Engineer: The target is a sigma-70 factor of DNA-directed RNA polymerase from Micromonosporaceae, with this sequence: MSASRAEEFEAYVRARTPALLRAAYLLTGDQHLAEDLVNDSLSRTHQVWHRIWDGNPEAYTRKIMYHLQISWWRRRRRTPERLTDLPPEPGDHSPAQAAVDEHARTVTRLALHEALARLGARQRAVLVLRYFEDLTESQVADLLGITVGTVKSQSAKALARLRTDAPHLLDSPISDRKL

The starting design is a 72-residue minibinder: MTLTDAELYRALTVLLDHFAESPAGRRAIRAALAELADRLMSDPTMTAEERRERVADRYLRRLRRRGDGGRR

Folding the sequences together gives this model.
């Protein structure tokens, strides 16, 4: 009878890991942190699987994931010497190669990572929860323990920062663009 | 037609700025965020889909090795 519960959990893991990993990556900005976050969330879901498997386990796993990430942000803020987001290394010393489009694509991808990384933790969480997880402002406010007004202001600040921190991405010359 | 990374980023900011309140706009924003995540997780050695499959397989192998499935 309960041997199929383990098979159901394995099917659940395979079915839900893709969406969970995308969300975790958007929240953390780092592949290894995202994988750890998903693994922790699934492990906590497994501990209660017998109670929740026939309800909405996906909502449970996602809620755990958000709370775990919020807890990680709080702990990092309390660690005074963790300068984990070193300013982007000025590169190696003046590599000087103004090479071609391939080099430019690599630089553009790094600029995308940097623009997203410069969002504050709360701004990033609000953006992801509102628009990737499609939660209402009220649901985000409740989950994060902040007001709806703060959710609105953090959303606006996130957008402004995306525009400001990567202006060259918005103004990139696209030589074959139509008008 | 495949958007460049810059075009995807620009589309995302326009959608967030002007179309975030309609259901169709919100679906487009979610799709753009998913695509952005996939592009940022991909590298020359592994696609985002391959990585997601490896993550699930690795997790399940650890679970079986620990035997936690019986501790309820």
């Amino acid at each position: 009878m309960s041997a199929s519960r383990a098979e159901e959990f394995e099917a659940y893991v395979r079915a839900r890991t893709p969406a969970l990993l995308r969300a975790a990556y958007l929240l953390t900005g780092d592949q290894h942190l995202a994988e750890d976050l998903v693994n922790d969330s699934l492990s906590r879901t497994h501990q209660v699987w017998h109670r929740i498997w026939d309800g909405n386990p996906e909502a449970y796993t996602r809620k755990i994931m958000y709370h775990l990430q919020i807890s990680w942000w709080r702990r990092r803020r309390r660690t005074p010497e963790r300068l984990t987001d070193l300013p982007p290394e000025p590169g190696d010393h003046s590599p000087a190669q103004a090479a071609v489009d391939e080099h430019a694509r690599t630089v553009t991808r790094l600029a995308l990572h940097e623009a997203l990384a410069r969002l504050g933790a709360r701004q990033r969480a609000v953006l992801v929860l509102r628009y990737f997880e499609d939660l209402t402002e009220s649901q985000v406010a409740d989950l994060l323990g902040i007001t709806v007004g703060t959710v609105k202001s953090q959303s606006a600040k996130a957008l402004a920062r995306l525009r400001t921190d990567a202006p060259h991405l918005l103004d990139s010359p696209i030589s074959d663009r139509k008008l | 037609m495949t958007l460049t990374d810059a075009e995807l980023y620009r589309a995302l900011t326009v959608l967030l700025d002007h179309f975030a309140e309609s259901p169709a706009g919100r679906r487009a924003i979610r799709a753009a965020l998913a695509e952005l995540a996939d592009r940022l997780m991909s590298d020359p050695t592994m696609t985002a889909e391959e990585r997601r499959e490896r993550v699930a397989d690795r997790y399940l192998r650890r679970l079986r090795r620990r035997g936690d499935g019986g501790r309820r």

Where does it sit?

Analyst: Everything said here about structures and binding is computed, not measured. Binder helix 1 lies against target Leu112, Leu159 and Leu162, and helix 2 covers target Arg22, Leu26, Tyr131 and Phe132. Helix 3 follows the target helices bearing Phe9, Val13, Glu35 and Leu42. Each round edits the reference, the best design so far.

Engineer: What about leucine in place of Asp5 and isoleucine in place of Tyr9?

Analyst: In helix 1, Asp5 forms a salt bridge with target Arg109, while Tyr9 nestles among target Leu112, Ala115 and Leu162, hydrogen-bonding to the Leu162 backbone. The pair is predicted to bind far worse. Both polar links vanish, and Ile9 misses Ala115 and Leu162. Its branched shape may fit poorly, though either edit could be responsible.

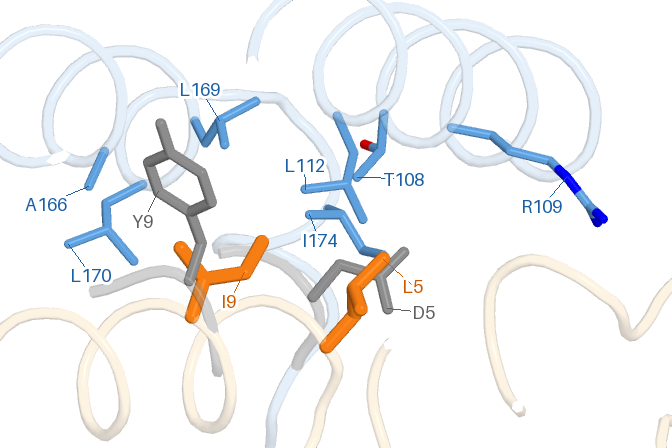
Leucine in place of Asp5 and isoleucine in place of Tyr9, old side chains gray and new orange, with target Arg109, Leu112 and Leu169 in blue. These views use one predicted model apiece and draw its polar contacts as dashes; a bond that most other predictions lack is treated as absent in the text.

Engineer: And lysine in place of Arg30, with isoleucine in place of Ala34?

Analyst: In helix 2, Arg30 hydrogen-bonds to the backbone of target Phe132, and Ala34 touches target Arg22. This is computed to be strongly unfavorable. Lys30 loses the hydrogen bond, and Ile34 adds contact with Phe132, where its bulk may be unwelcome.

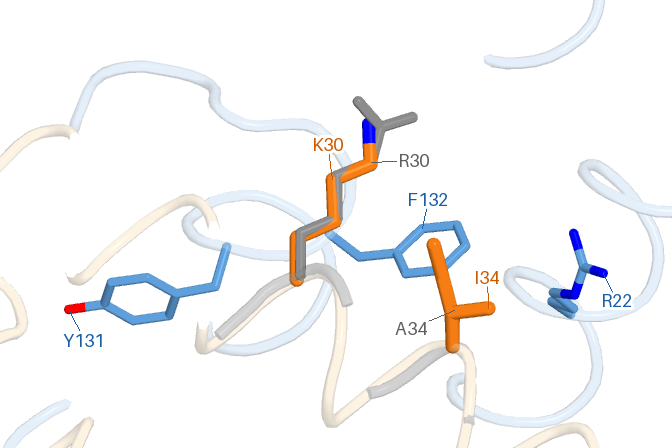
Lysine in place of Arg30 and isoleucine in place of Ala34, near target Arg22 and Phe132.

Engineer: Lysine in place of Tyr9, leucine in place of Arg52 and tryptophan in place of Tyr59?

Analyst: Tyr9 sits among the target's leucines. In helix 3, Arg52 touches target Pro18 and Leu21, while Tyr59 meets target Phe9, Val13, Asn39 and Leu42 and hydrogen-bonds to the Ser43 backbone. By the model, binding is far less likely. No reliable pose emerges, but burying lysine's charge among leucines is a plausible cost.

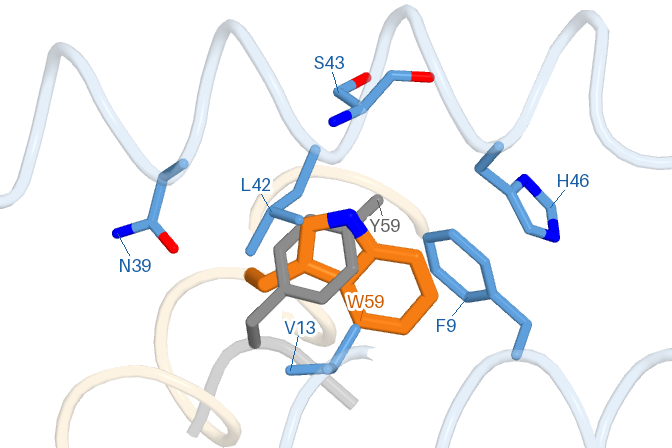
Tryptophan in place of Tyr59, with target Phe9, Val13 and Leu42.

Engineer: How about phenylalanine in place of Tyr9 and isoleucine in place of Val55?

Analyst: Tyr9 bonds to target Leu162, and Val55, in helix 3, rests against target Thr17 and Glu35. The variant is predicted to bind worse. Ile55 adds target Leu21, but the new ring loses the hydrogen bond and target Ala115 and Leu169, perhaps a poorer fit.

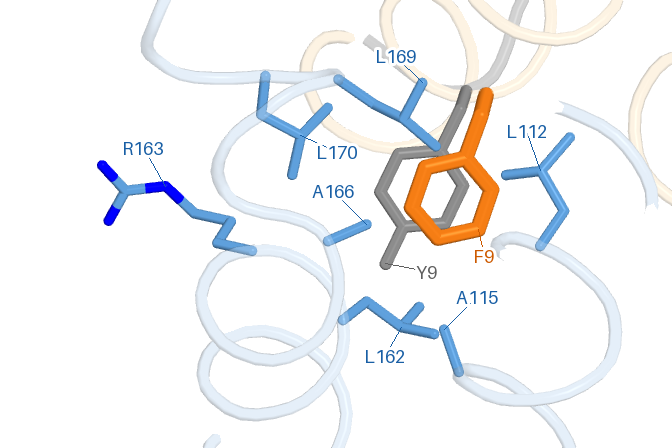
Phenylalanine in place of Tyr9, among target Leu112, Ala115 and Leu162.

Engineer: Tyrosine in place of Arg26 and leucine in place of Met41?

Analyst: Both are in helix 2, where Arg26 pairs with target Asp134 and Met41 touches target Leu21, Arg22, Tyr25 and Gln31. The round is computed to be highly unfavorable. The binder cannot be placed with confidence, so it is only a guess that leucine lacks methionine's flexible reach.

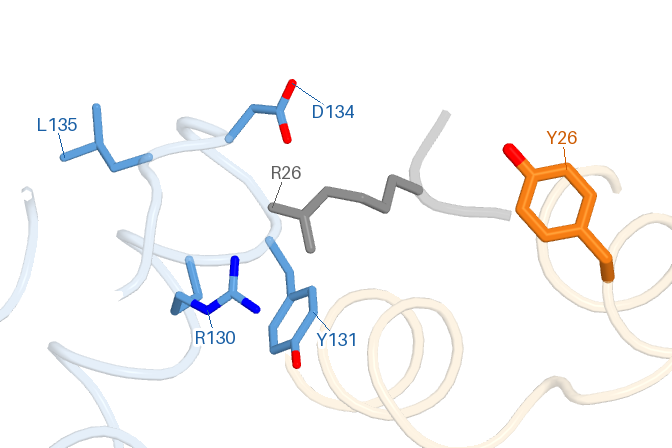
Tyrosine in place of Arg26, laid onto the reference pose near target Tyr131 and Asp134.

Engineer: What of tryptophan in place of Tyr59 with histidine in place of Leu60?

Analyst: Tyr59 bonds to target Ser43, and Leu60 covers target Glu10, Val13 and Arg14. The model makes this design less likely to bind. Trp59 keeps most packing without the bond, His60 only grazes Glu10, and binder Arg64 loses its salt bridge to Glu10. Helix 3 may be less well seated.

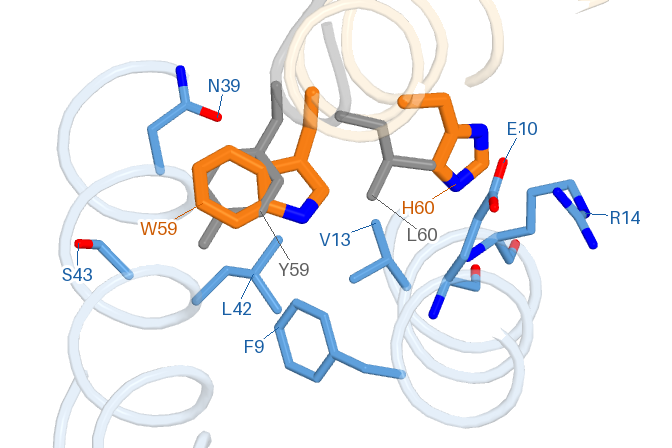
Tryptophan in place of Tyr59 and histidine in place of Leu60, with target Glu10, Val13 and Leu42.

Engineer: Glutamine in place of Glu7 and histidine in place of Tyr59?

Analyst: Glu7, in helix 1, just brushes target Ile174, while Tyr59 reaches target Phe9. Predicted binding is worse. Gln7 has no lasting contact, and His59 misses Phe9, suggesting that a smaller, polar ring suits this hydrophobic patch less.

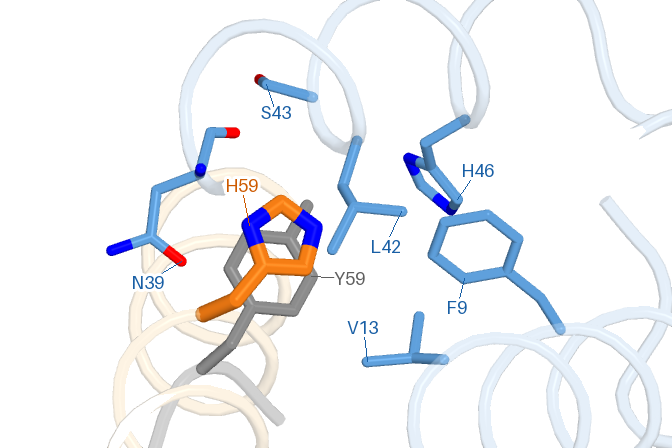
Histidine in place of Tyr59, with target Phe9, Val13 and Ser43.

Engineer: Proline in place of Asp5, glutamate in place of Asp38 and lysine in place of Tyr59?

Analyst: Asp5 pairs with target Arg109, Asp38 in helix 2 pairs with target Arg22, and Tyr59 covers the hydrophobic patch. Together these edits are computed to be very unfavorable. No dependable pose results. Proline could disturb helix 1, and lysine brings charge to a nonpolar surface.

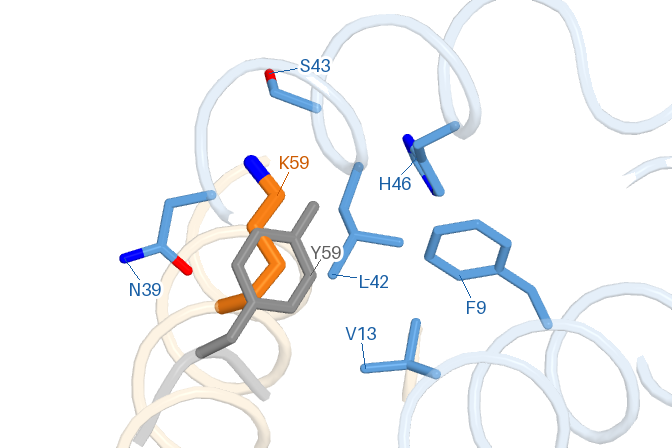
Lysine in place of Tyr59, with target Phe9, Val13 and Leu42.

Engineer: And leucine in place of Ala37, with isoleucine in place of Leu40?

Analyst: In helix 2, Ala37 faces target Arg22 and Leu26, and Leu40 meets target Tyr25, Arg109 and His113. This design is much less likely to bind, by the model. Its placement is uncertain, but leucine may overfill the space alanine occupies.

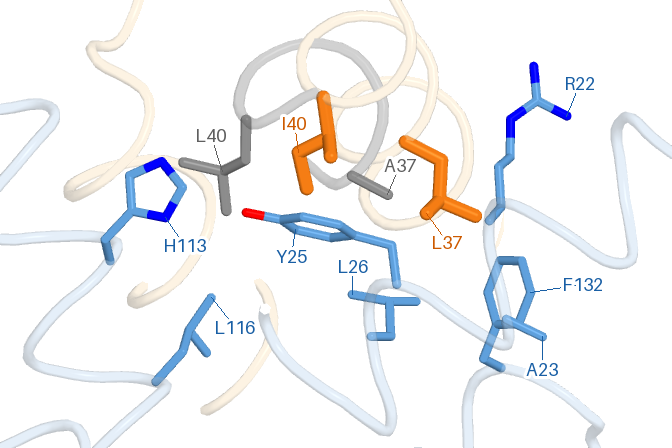
Leucine in place of Ala37 and isoleucine in place of Leu40, laid onto the reference pose near target Arg22, Leu26 and His113.

Engineer: Phenylalanine in place of Asp5, aspartate in place of Glu7 and asparagine in place of Arg62?

Analyst: Asp5 touches target Thr108 and Leu112 besides pairing with Arg109. Glu7 skims target Ile174, and Arg62, in helix 3, skims target Asn39. The set is computed to be unfavorable. Phe5 keeps the packing without the salt bridge, and the others make no stable contact. Which loss matters is unclear.

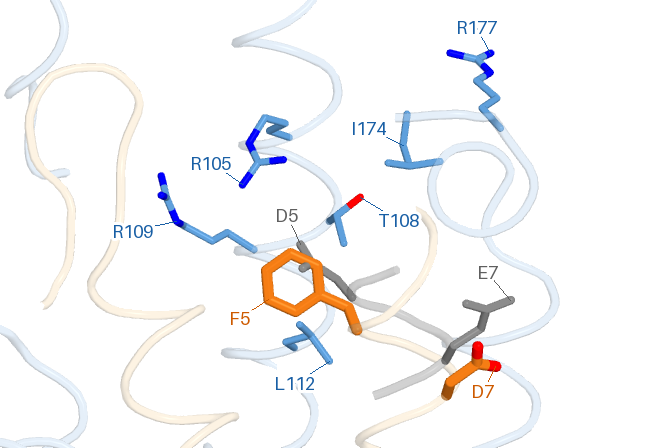
Phenylalanine in place of Asp5 and aspartate in place of Glu7, near target Arg109, Leu112 and Ile174.

Engineer: Phenylalanine in place of Asp5 again, with valine in place of Arg26 and threonine in place of Arg52?

Analyst: Asp5 and Arg26 pair with target Arg109 and Asp134, while Arg52 lies close to the like charge of target Arg22. It is predicted to bind about as well, so the starting design remains the reference. Both salt bridges go, but Thr52 still touches target Pro18 and Leu21. Relief of charge repulsion may offset the losses.

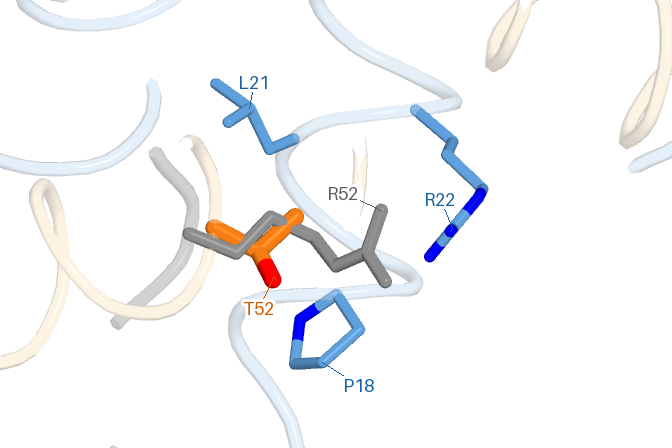
Threonine in place of Arg52, with target Pro18, Leu21 and Arg22.

Engineer: What about isoleucine in place of Leu36 and phenylalanine in place of Tyr59?

Analyst: Leu36, in helix 2, touches target Leu112 and Leu116, and Tyr59 bonds to target Ser43. The pair is predicted to bind better and becomes the reference. Ile36 gives up Leu116, Phe59 keeps the ring's packing without the bond, and binder Arg51 gains a salt bridge to target Glu35. The patch may prefer a wholly nonpolar ring, though neither edit is isolated.

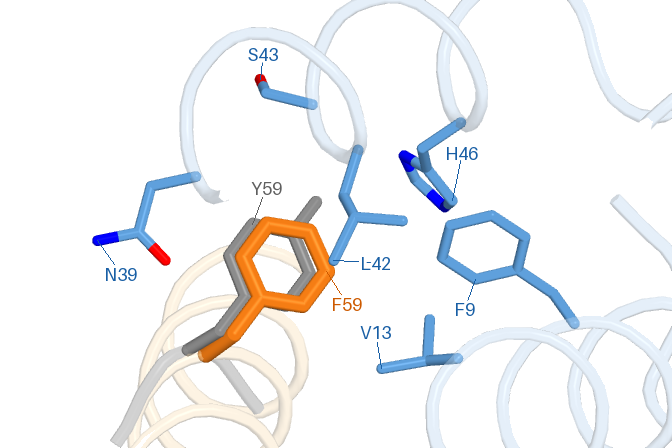
Phenylalanine in place of Tyr59, with target Phe9, Val13 and Leu42.

Engineer: Tyrosine in place of Glu7, valine in place of Leu33 and methionine in place of Leu63?

Analyst: Glu7 has no steady partner. Leu33, in helix 2, lies against target Tyr131 and Phe132, and Leu63, in helix 3, against target Phe9 and His46. The model rates binding far less likely. Tyr7 stays unengaged, Val33 trades Tyr131 for target Leu26, and Met63 loses Phe9. Losing contact with those target rings is the probable cost.

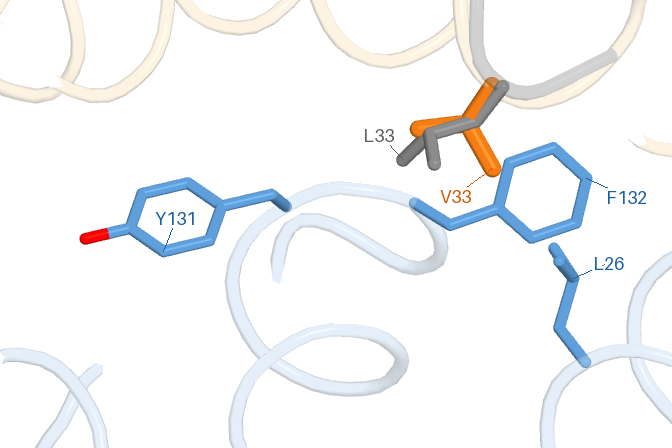
Valine in place of Leu33, with target Leu26, Tyr131 and Phe132.

Engineer: Leucine in place of Tyr9, isoleucine in place of Arg52 and arginine in place of Ala56?

Analyst: Tyr9 still bonds to target Leu162, Arg52 sits near target Arg22, and Ala56, in helix 3, touches target Thr17. This round is computed to be favorable, and all three edits join the reference. Leu9 fits against target Ala111, Leu112, Ala115 and Leu169, so the hydrogen bond seems dispensable. Ile52 meets target Thr17 and Pro18, plausibly easing repulsion. Arg56 adds contact with target Arg14 despite their like charges. The credit cannot be divided.

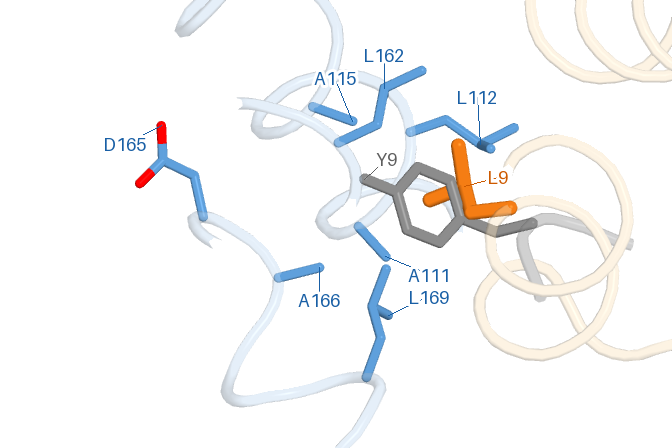
Leucine in place of Tyr9, among target Ala111, Leu112, Ala115 and Leu169.

Engineer: Valine in place of Thr13, glutamate in place of Asp17 and lysine in place of Arg30?

Analyst: In helix 1, Thr13 touches target Leu162 and Arg163, and Asp17 pairs with that arginine. Arg30 bonds to target Phe132. Predicted binding is essentially unchanged, and the reference stays. Val13 and Glu17 preserve the contacts, while Lys30 loses its bond and takes over target Asp134 from binder Arg26. This tolerance hints that Ile34 is the larger problem in the second round.

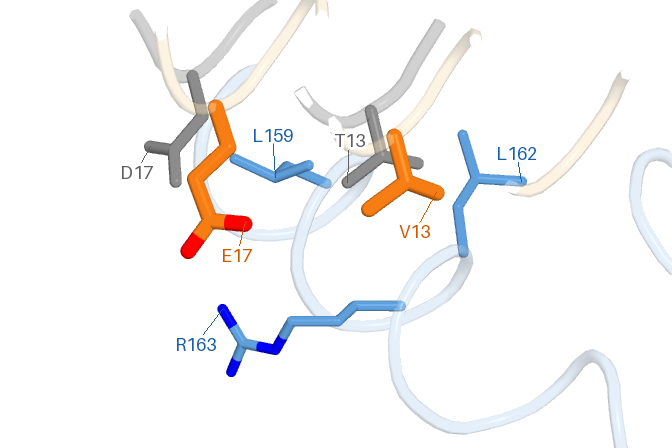
Valine in place of Thr13 and glutamate in place of Asp17, with target Leu159, Leu162 and Arg163.

Engineer: Which design comes out best?

Analyst: The one carrying Leu9, Ile36, Ile52, Arg56 and Phe59. It is predicted to bind far better than the start, with a confidently modelled interface: MTLTDAELLRALTVLLDHFAESPAGRRAIRAALAEIADRLMSDPTMTAEERIERVRDRFLRRLRRRGDGGRR

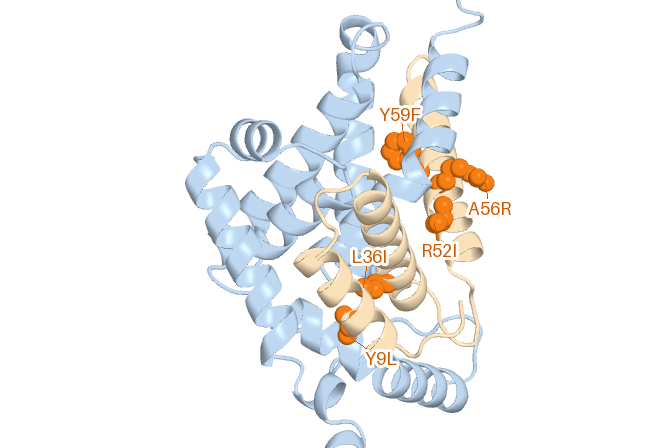
The whole final complex, target pale blue and binder pale orange, with side chains that differ from the start as orange spheres.

Engineer: So what does this target want from a binder?

Analyst: The predictions favor closely fitted hydrophobic side chains along all three helices, though edits come in groups and each preference is an inference. They favor leucine at binder position 9, against target Leu112 and Ala115, an uncharged residue at 52, near target Pro18, and phenylalanine at 59, against target Phe9 and Val13. They also favor keeping binder Leu33, Leu40, Met41, Leu60 and Leu63, with small residues at 34 and 37.

Around that core, binder Asp17, Asp38, Arg58 and Arg64 pair with target Arg163, Arg22, Glu35 and Glu10 respectively, while the salt bridges from binder positions 5 and 26 appear more negotiable. The predictions argue against charge at binder positions 9 and 59, tryptophan or histidine at 59, added bulk where helix 2 lies close to target Arg22, and shorter or more polar replacements for the leucines at 33 and 60.